# Designing a minibinder against TsaE

The target is the tRNA threonylcarbamoyladenosine biosynthesis protein TsaE from Bacteroidota.

Target sequence: MQLIDKYYDVSLEDLPILAKNLEELFTKRNIICLQGEIGAGKTTLAKQIVKNMLGSDHAISPTFSILNIYNNDNISIYHIDLYRLNDIKEFFDLGLYEYLSDNYVLIEWPELILNYLKDFDFYLVKINIINETKRLIEIWG

Starting binder sequence: GFYDVLESLSEEEQRKVLPVWLPMVKALKRHRGNKELSMEEKIQILKVAVKVLKKADGDEEKFERLAEIAIKGFAEGKSPEEVKALV

Modelled complex:
Amino acid sequence: MQLIDKYYDVSLEDLPILAKNLEELFTKRNIICLQGEIGAGKTTLAKQIVKNMLGSDHAISPTFSILNIYNNDNISIYHIDLYRLNDIKEFFDLGLYEYLSDNYVLIEWPELILNYLKDFDFYLVKINIINETKRLIEIWG
Amino acid sequence: GFYDVLESLSEEEQRKVLPVWLPMVKALKRHRGNKELSMEEKIQILKVAVKVLKKADGDEEKFERLAEIAIKGFAEGKSPEEVKALV
Repeated sequence: MQLIDKYYDVSLEDLPILAKNLEELFTKRNIICLQGEIGAGKTTLAKQIVKNMLGSDHAISPTFSILNIYNNDNISIYHIDLYRLNDIKEFFDLGLYEYLSDNYVLIEWPELILNYLKDFDFYLVKINIINETKRLIEIWG
Repeated sequence: GFYDVLESLSEEEQRKVLPVWLPMVKALKRHRGNKELSMEEKIQILKVAVKVLKKADGDEEKFERLAEIAIKGFAEGKSPEEVKALV
């Protein structure tokens, strides 16, 4: 994977604009992974991407449900949060691998499955906390 | 379960099997009007993909041919047992 783009000094108020740029990545690859610590802004960014693509506020955090599926008449988005999974066995036994193909997929906390993503076309968005208000965001592909 | 079958394979073998398992599942789903398959059926299809890997015995061209035969069988609506017999 190579560094494709970098966004310096991103505030939380800048996330909707960044989400518009990240949405464009789905025109090239079907999977976007969001990596960052708790409170980095992964879920906020994911919700804004879904809102932009579907035209409404459908998204809720999938941290507890693990998988949320959002639809409009034209597209479906699979929003996966792996934070609560500790075991690759659970990922496969929940049937999540199947969803990685032929759908738009947003994955929060992708670390557990990165080895299995090598066979797919994906982007890795790293959200680094610089301070309380600022992020450094890297896009790898 | 599903992972129990994968766990018996090396990581390299898993990375060969999973990419052919996906189109097998999709082919059968498409034949059935895109209805979800049961987890048990998905596991049986995985076992077909494992048989394809083992029967190819390191021959990449044979692997691709057997995988194509299996995918076509599922596209025709054959059961995992029927497809397993074809490969």

All structures and outcomes here are computed predictions, plausible but untested by experiment.

## The surface from target Ile88 to Asp102

Q: The starting design is the current lead. How does it respond to Y3Q in helix 1 and L18F in helix 2?

A: The variant ranks far lower, with no reliable placement on the target. In the lead, binder Tyr3 lies against target Ile88, Lys89 and Phe92, while binder Leu18 nestles among target Phe92, Tyr97 and Tyr116. Glutamine gives up a broad ring, and phenylalanine may crowd its aromatic neighbours. Either could be responsible.

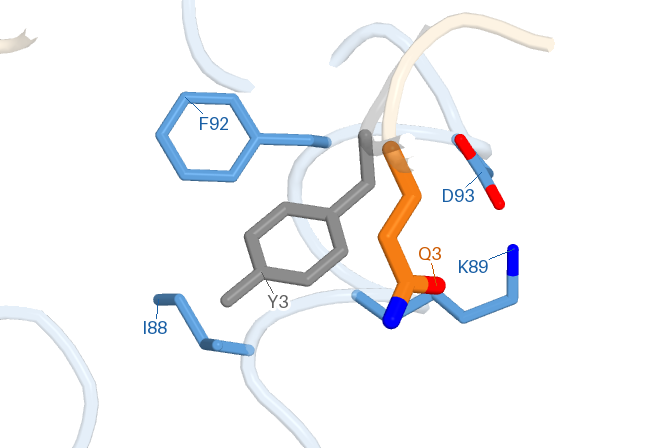
Y3Q laid onto the earlier pose, with the old side chain gray, the new one orange, and target Ile88, Lys89, Phe92 and Asp93 blue. Dashes in these pictures mark polar contacts in a single prediction; only those that persist from model to model count as bonds in the text.

Q: What follows from L22M and K26H, both in helix 2?

A: This variant is expected to be a weaker binder. Binder Met22 keeps the leucine's contacts with target Tyr97, Glu98 and Phe120 and adds Ser101. Binder His26 hydrogen-bonds to target Asp102, but loses the lysine's salt bridge to it and the hydrogen bond to Ser101. Binder Arg15 also leaves target Lys118. Trading a positive charge for a mostly neutral ring is one plausible cost.

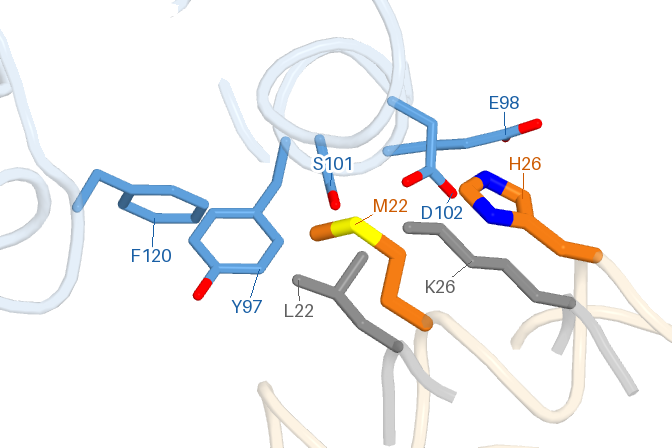
L22M and K26H with target Tyr97, Glu98, Ser101, Asp102 and Phe120.

Q: What happens with Y3K in helix 1 and R30P in helix 2?

A: The design ranks far lower, and its position on the target becomes uncertain. Lysine replaces the ring of binder Tyr3 and would bring a positive charge near target Lys89. Binder Arg30 has no lasting target contact to lose, but proline could distort its helix, so both mutations are suspects.

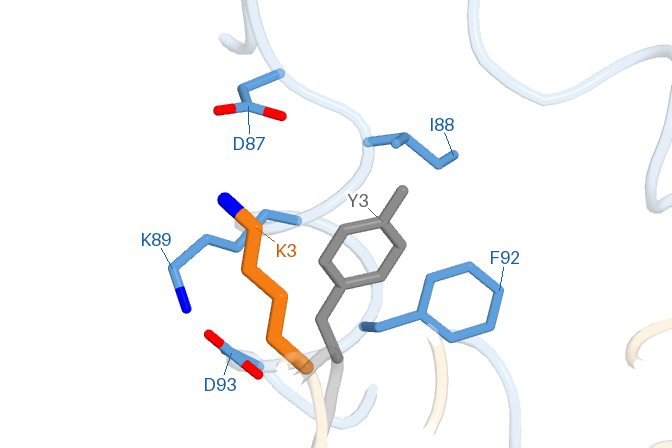
Y3K laid onto the earlier pose, with target Asp87, Ile88, Lys89, Phe92 and Asp93.

Q: How does F2I in helix 1 fare alongside K26R?

A: It ranks lower. Binder Ile2 still touches target Phe92 but lacks the backbone hydrogen bond that Phe2 makes to target Asp93. Binder Arg26 preserves the salt bridge to target Asp102 and adds hydrogen bonds to the backbone of target Glu98 and Ser101. Binder Lys42 settles against target Glu98, while binder Lys29 loses its salt bridge there. The new contacts apparently fail to repay the losses.

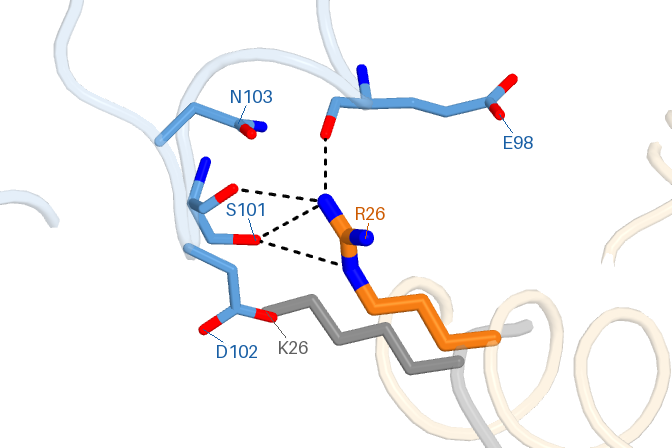
K26R with target Glu98, Ser101, Asp102 and Asn103.

Q: What about Y3A, together with Q14Y in helix 2?

A: A much weaker binder is expected, and no dependable complex emerges. Alanine is too small to cover target Ile88, Lys89 and Phe92 as binder Tyr3 does. Binder Gln14 hydrogen-bonds to target Tyr116 in the lead, and a bulky tyrosine may be unable to do the same. The two effects cannot be separated.

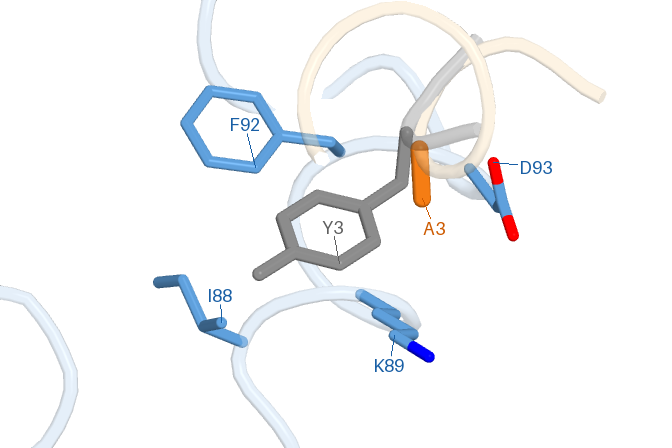
Y3A with target Ile88, Lys89, Phe92 and Asp93.

Q: Where do V25Q in helix 2 and K42R in helix 3 leave the design?

A: It ranks about the same, so the starting design remains the current lead. Binder Gln25 rests against target Glu98, which the valine only grazes. Binder Arg42 keeps the salt bridge to Glu98 and adds a hydrogen bond to the backbone of target Phe92, while binder Met39 meets target Asp93. Binder Glu36 no longer sits near the like charge of Glu98, but binder Lys29 loses its salt bridge. These changes may simply cancel out.

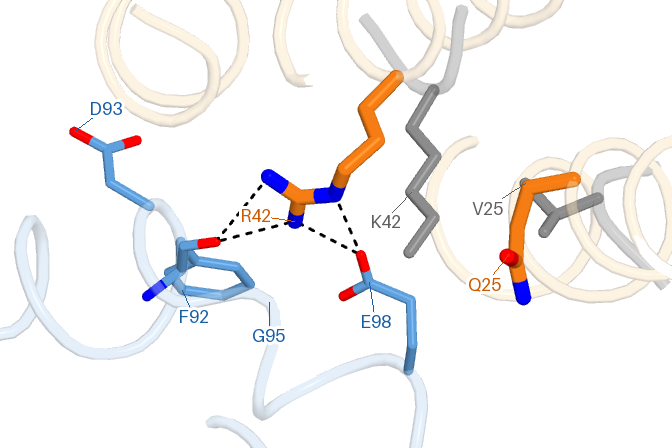
K42R and V25Q with target Phe92, Asp93, Gly95 and Glu98.

## The aromatic patch around target Phe92

Q: What is the effect of G1N at the binder's amino terminus, combined with L18Q?

A: The variant ranks far lower and cannot be placed with confidence. Binder Gly1 only brushes target Asp93, whereas binder Leu18 sits against target Phe92, Tyr97 and Tyr116. A polar amide among those rings seems the likelier problem, although it is not tested alone.

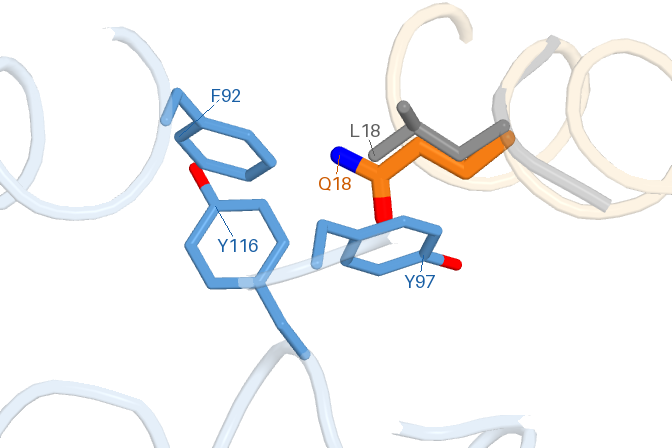
L18Q laid onto the earlier pose, with target Phe92, Tyr97 and Tyr116.

Q: How do L18K and K42E compare with the current lead?

A: The result is expected to be a far weaker binder, with no clear docking arrangement. Lysine would put a charge into the aromatic patch that binder Leu18 occupies. Glutamate at binder position 42 would turn a salt bridge with target Glu98 into a meeting of two negative charges. Both could contribute.

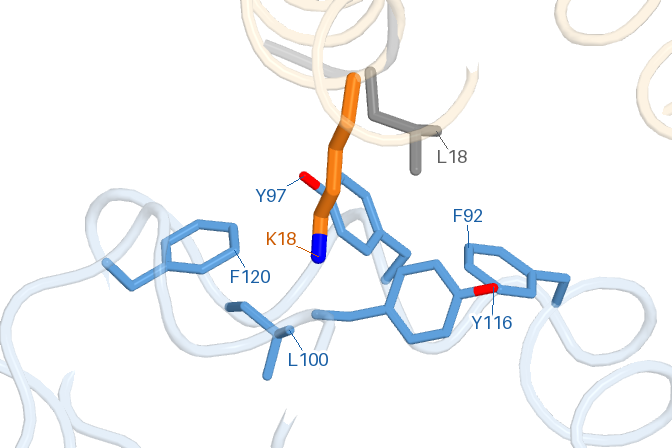
L18K laid onto the earlier pose, with target Phe92, Tyr97, Leu100, Tyr116 and Phe120.

Q: What comes of L18V with the loop mutation E36Q?

A: This pair ranks far lower, and the bound arrangement is unresolved. Neutralising binder Glu36 should ease its repulsion from target Glu98, so suspicion falls on position 18. Valine is hydrophobic, but it is shorter than leucine and less suited to a helix, and it may not reach across the target's rings.

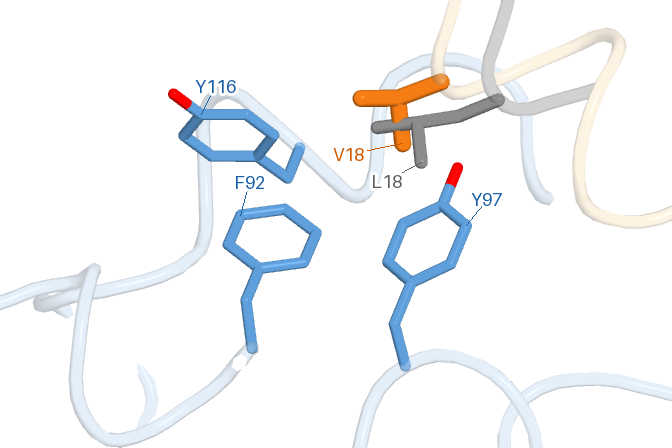
L18V with target Phe92, Tyr97 and Tyr116.

Q: How does the design respond to Y3W, along with P19Q in helix 2?

A: It is expected to be a stronger binder and becomes the current lead, carrying both mutations forward. Binder Trp3 retains the contacts with target Ile88, Lys89 and Phe92 and the backbone hydrogen bond to Asp93. Binder Pro19 skims target Tyr97 and Asp119, and the glutamine skims only Tyr97. Elsewhere, binder Glu11 comes to rest on target Asn115, while binder Lys26 sits less snugly against target Asp102 but keeps its salt bridge.

A larger ring may cover this surface more fully, which would fit the poor showing of the variants with glutamine, lysine or alanine at position 3. Removing a proline from helix 2 could also help.

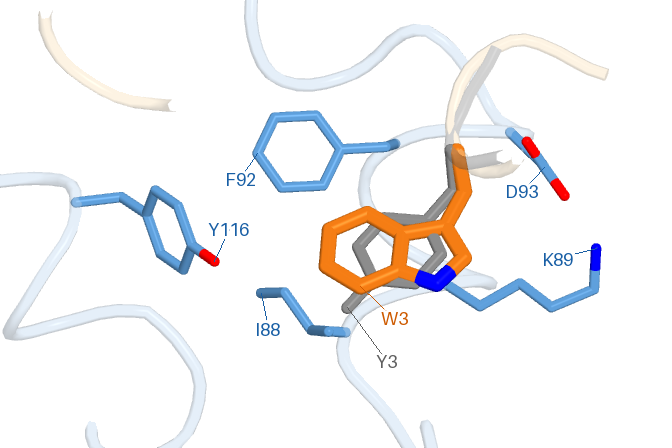
Y3W with target Ile88, Lys89, Phe92, Asp93 and Tyr116.

## The region around target Tyr116 and Asp119

Q: What do L6Q in helix 1 and Q14H in helix 2 do to this lead?

A: The variant ranks far lower, without a trustworthy fit to the target. In the lead, binder Leu6 joins Phe2, Trp3 and Leu18 around target Phe92, and glutamine would make that cluster more polar. Histidine may also miss the hydrogen bond from binder Gln14 to target Tyr116.

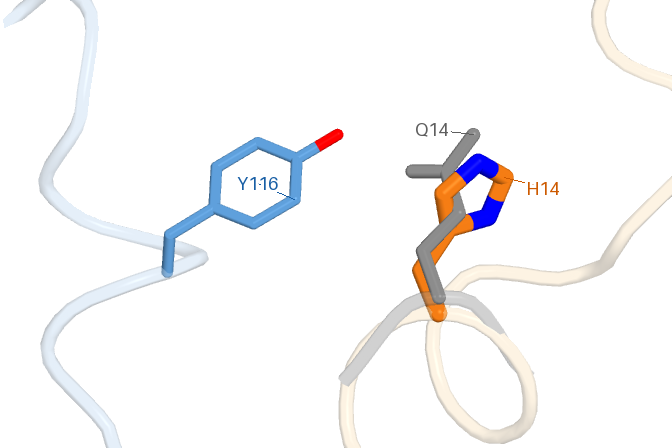
Q14H laid onto the earlier pose, with target Tyr116.

Q: What follows from S8P, in the loop after helix 1, and Q19V?

A: The variant ranks higher, and both mutations pass into the current lead. Binder Val19 lies against target Asp119, where the glutamine offers only a glancing touch on target Tyr97. Binder position 8 makes no persistent target contact as either serine or proline, though proline might stiffen the link between the helices. The gain could come from the new contact, the loop or both.

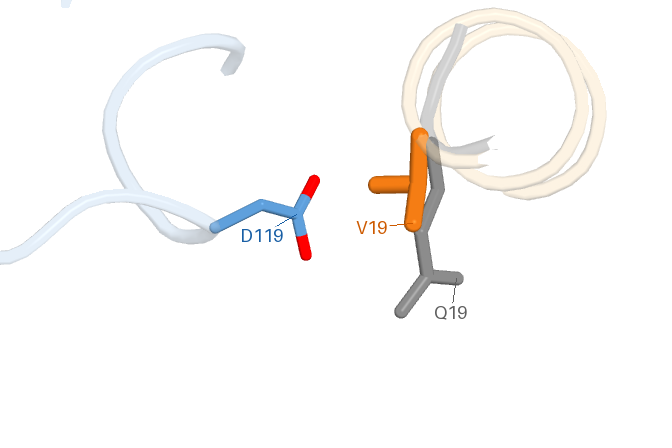
Q19V with target Asp119.

Q: How does L6F fare with E11S in helix 2?

A: This design is expected to be a much weaker binder. Binder Phe6 still meets target Phe92, but binder Ser11 loses the glutamate's hydrogen bond and close contact with target Asn115. Binder Gln14 and Leu18 lose their contacts with target Tyr116, and binder Arg15 leaves target Lys118. New contacts form elsewhere, from binder Lys26, Glu36 and Met39 to target Asp102, Tyr99 and Asp93 respectively. The pattern suggests a shift away from the Tyr116 side, whether pushed by the larger ring or released by the shorter serine.

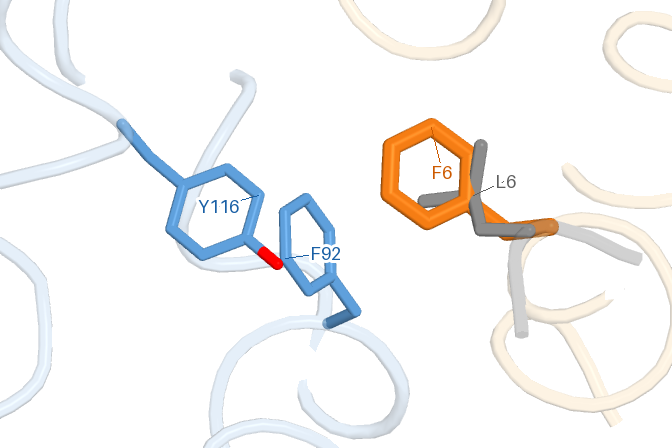
L6F with target Phe92 and Tyr116.

Q: What happens with K55E in helix 3 and E68Q in helix 4?

A: The ranking is essentially unchanged, and neither mutation is kept. Neither binder position has a sustained target contact before or after, which probably explains why these changes in charge matter so little.

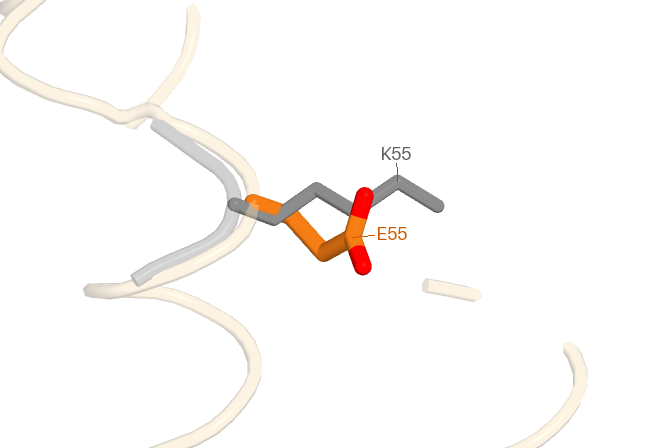
K55E, with no target residue near enough to be drawn.

Q: What is the effect of E11A with L18V?

A: The variant ranks far lower and finds no convincing place on the target. Alanine cannot make the side-chain hydrogen bond from binder Glu11 to target Asn115, and valine shortens the residue facing target Phe92, Tyr97 and Tyr116. L18V accompanies a large drop with two different partners, which strengthens the case for leucine without isolating it.

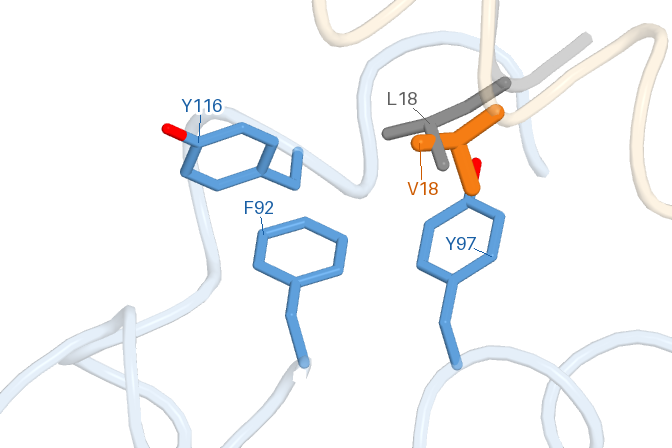
L18V beside target Phe92, Tyr97 and Tyr116.

Q: Where do R15E in helix 2 and M39F in helix 3 leave the design?

A: It is expected to be a far weaker binder. Binder Arg15 lies along target Lys118 and forms a salt bridge with target Asp119. Glutamate loses both and sets a negative charge beside that aspartate. Binder Phe39 presses on target Asp93 and Gly95, which the methionine only brushes, while binder Leu22 loses contact with target Glu98. The charge reversal is the most plausible cause, though the added ring may share the blame.

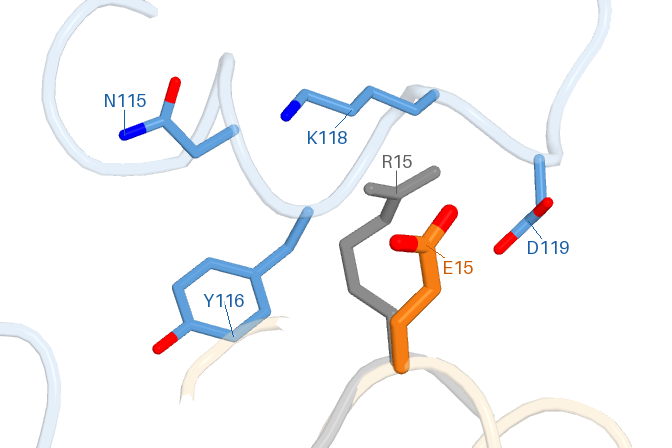
R15E with target Asn115, Tyr116, Lys118 and Asp119.

## The whole interface

The best design overall is the lead produced by S8P and Q19V. It differs from the start by Y3W, S8P and P19V, ranks far higher than the start, and has a confidently predicted interface.

Final binder sequence: GFWDVLEPLSEEEQRKVLVVWLPMVKALKRHRGNKELSMEEKIQILKVAVKVLKKADGDEEKFERLAEIAIKGFAEGKSPEEVKALV

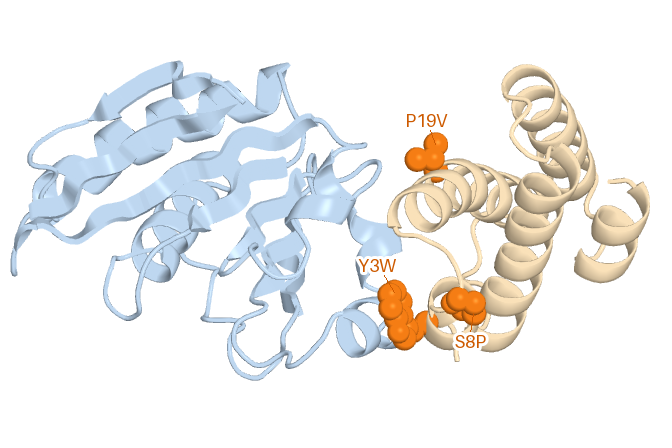
The final complex, with the target pale blue, the binder pale orange, and side chains that differ from the start as orange spheres.

The predictions favor a hydrophobic centre built around target Phe92, Tyr97 and Tyr116. Binder Phe2, Trp3 and Leu6 gather on Phe92, binder Leu18 spans all three rings, and binder Trp21 and Leu22 cover Tyr97. Position 3 appears to need a large aromatic side chain and position 18 a leucine. Valine at 19 and proline in the loop at 8 are favored together. Since every mutation comes with a partner, these preferences remain inferences.

Around that centre, the predictions favor positive side chains facing the target's acids: binder Arg15 at target Asp119, binder Lys26 at target Asp102, and binder Lys29 and Lys42 at target Glu98. They also favor keeping binder Glu11 and Gln14 as hydrogen-bond partners for target Asn115 and Tyr116. They argue against small or polar nonaromatic residues at position 3, changes in size or polarity at 6 and 18, and loss of the positive charge at 15 or 26.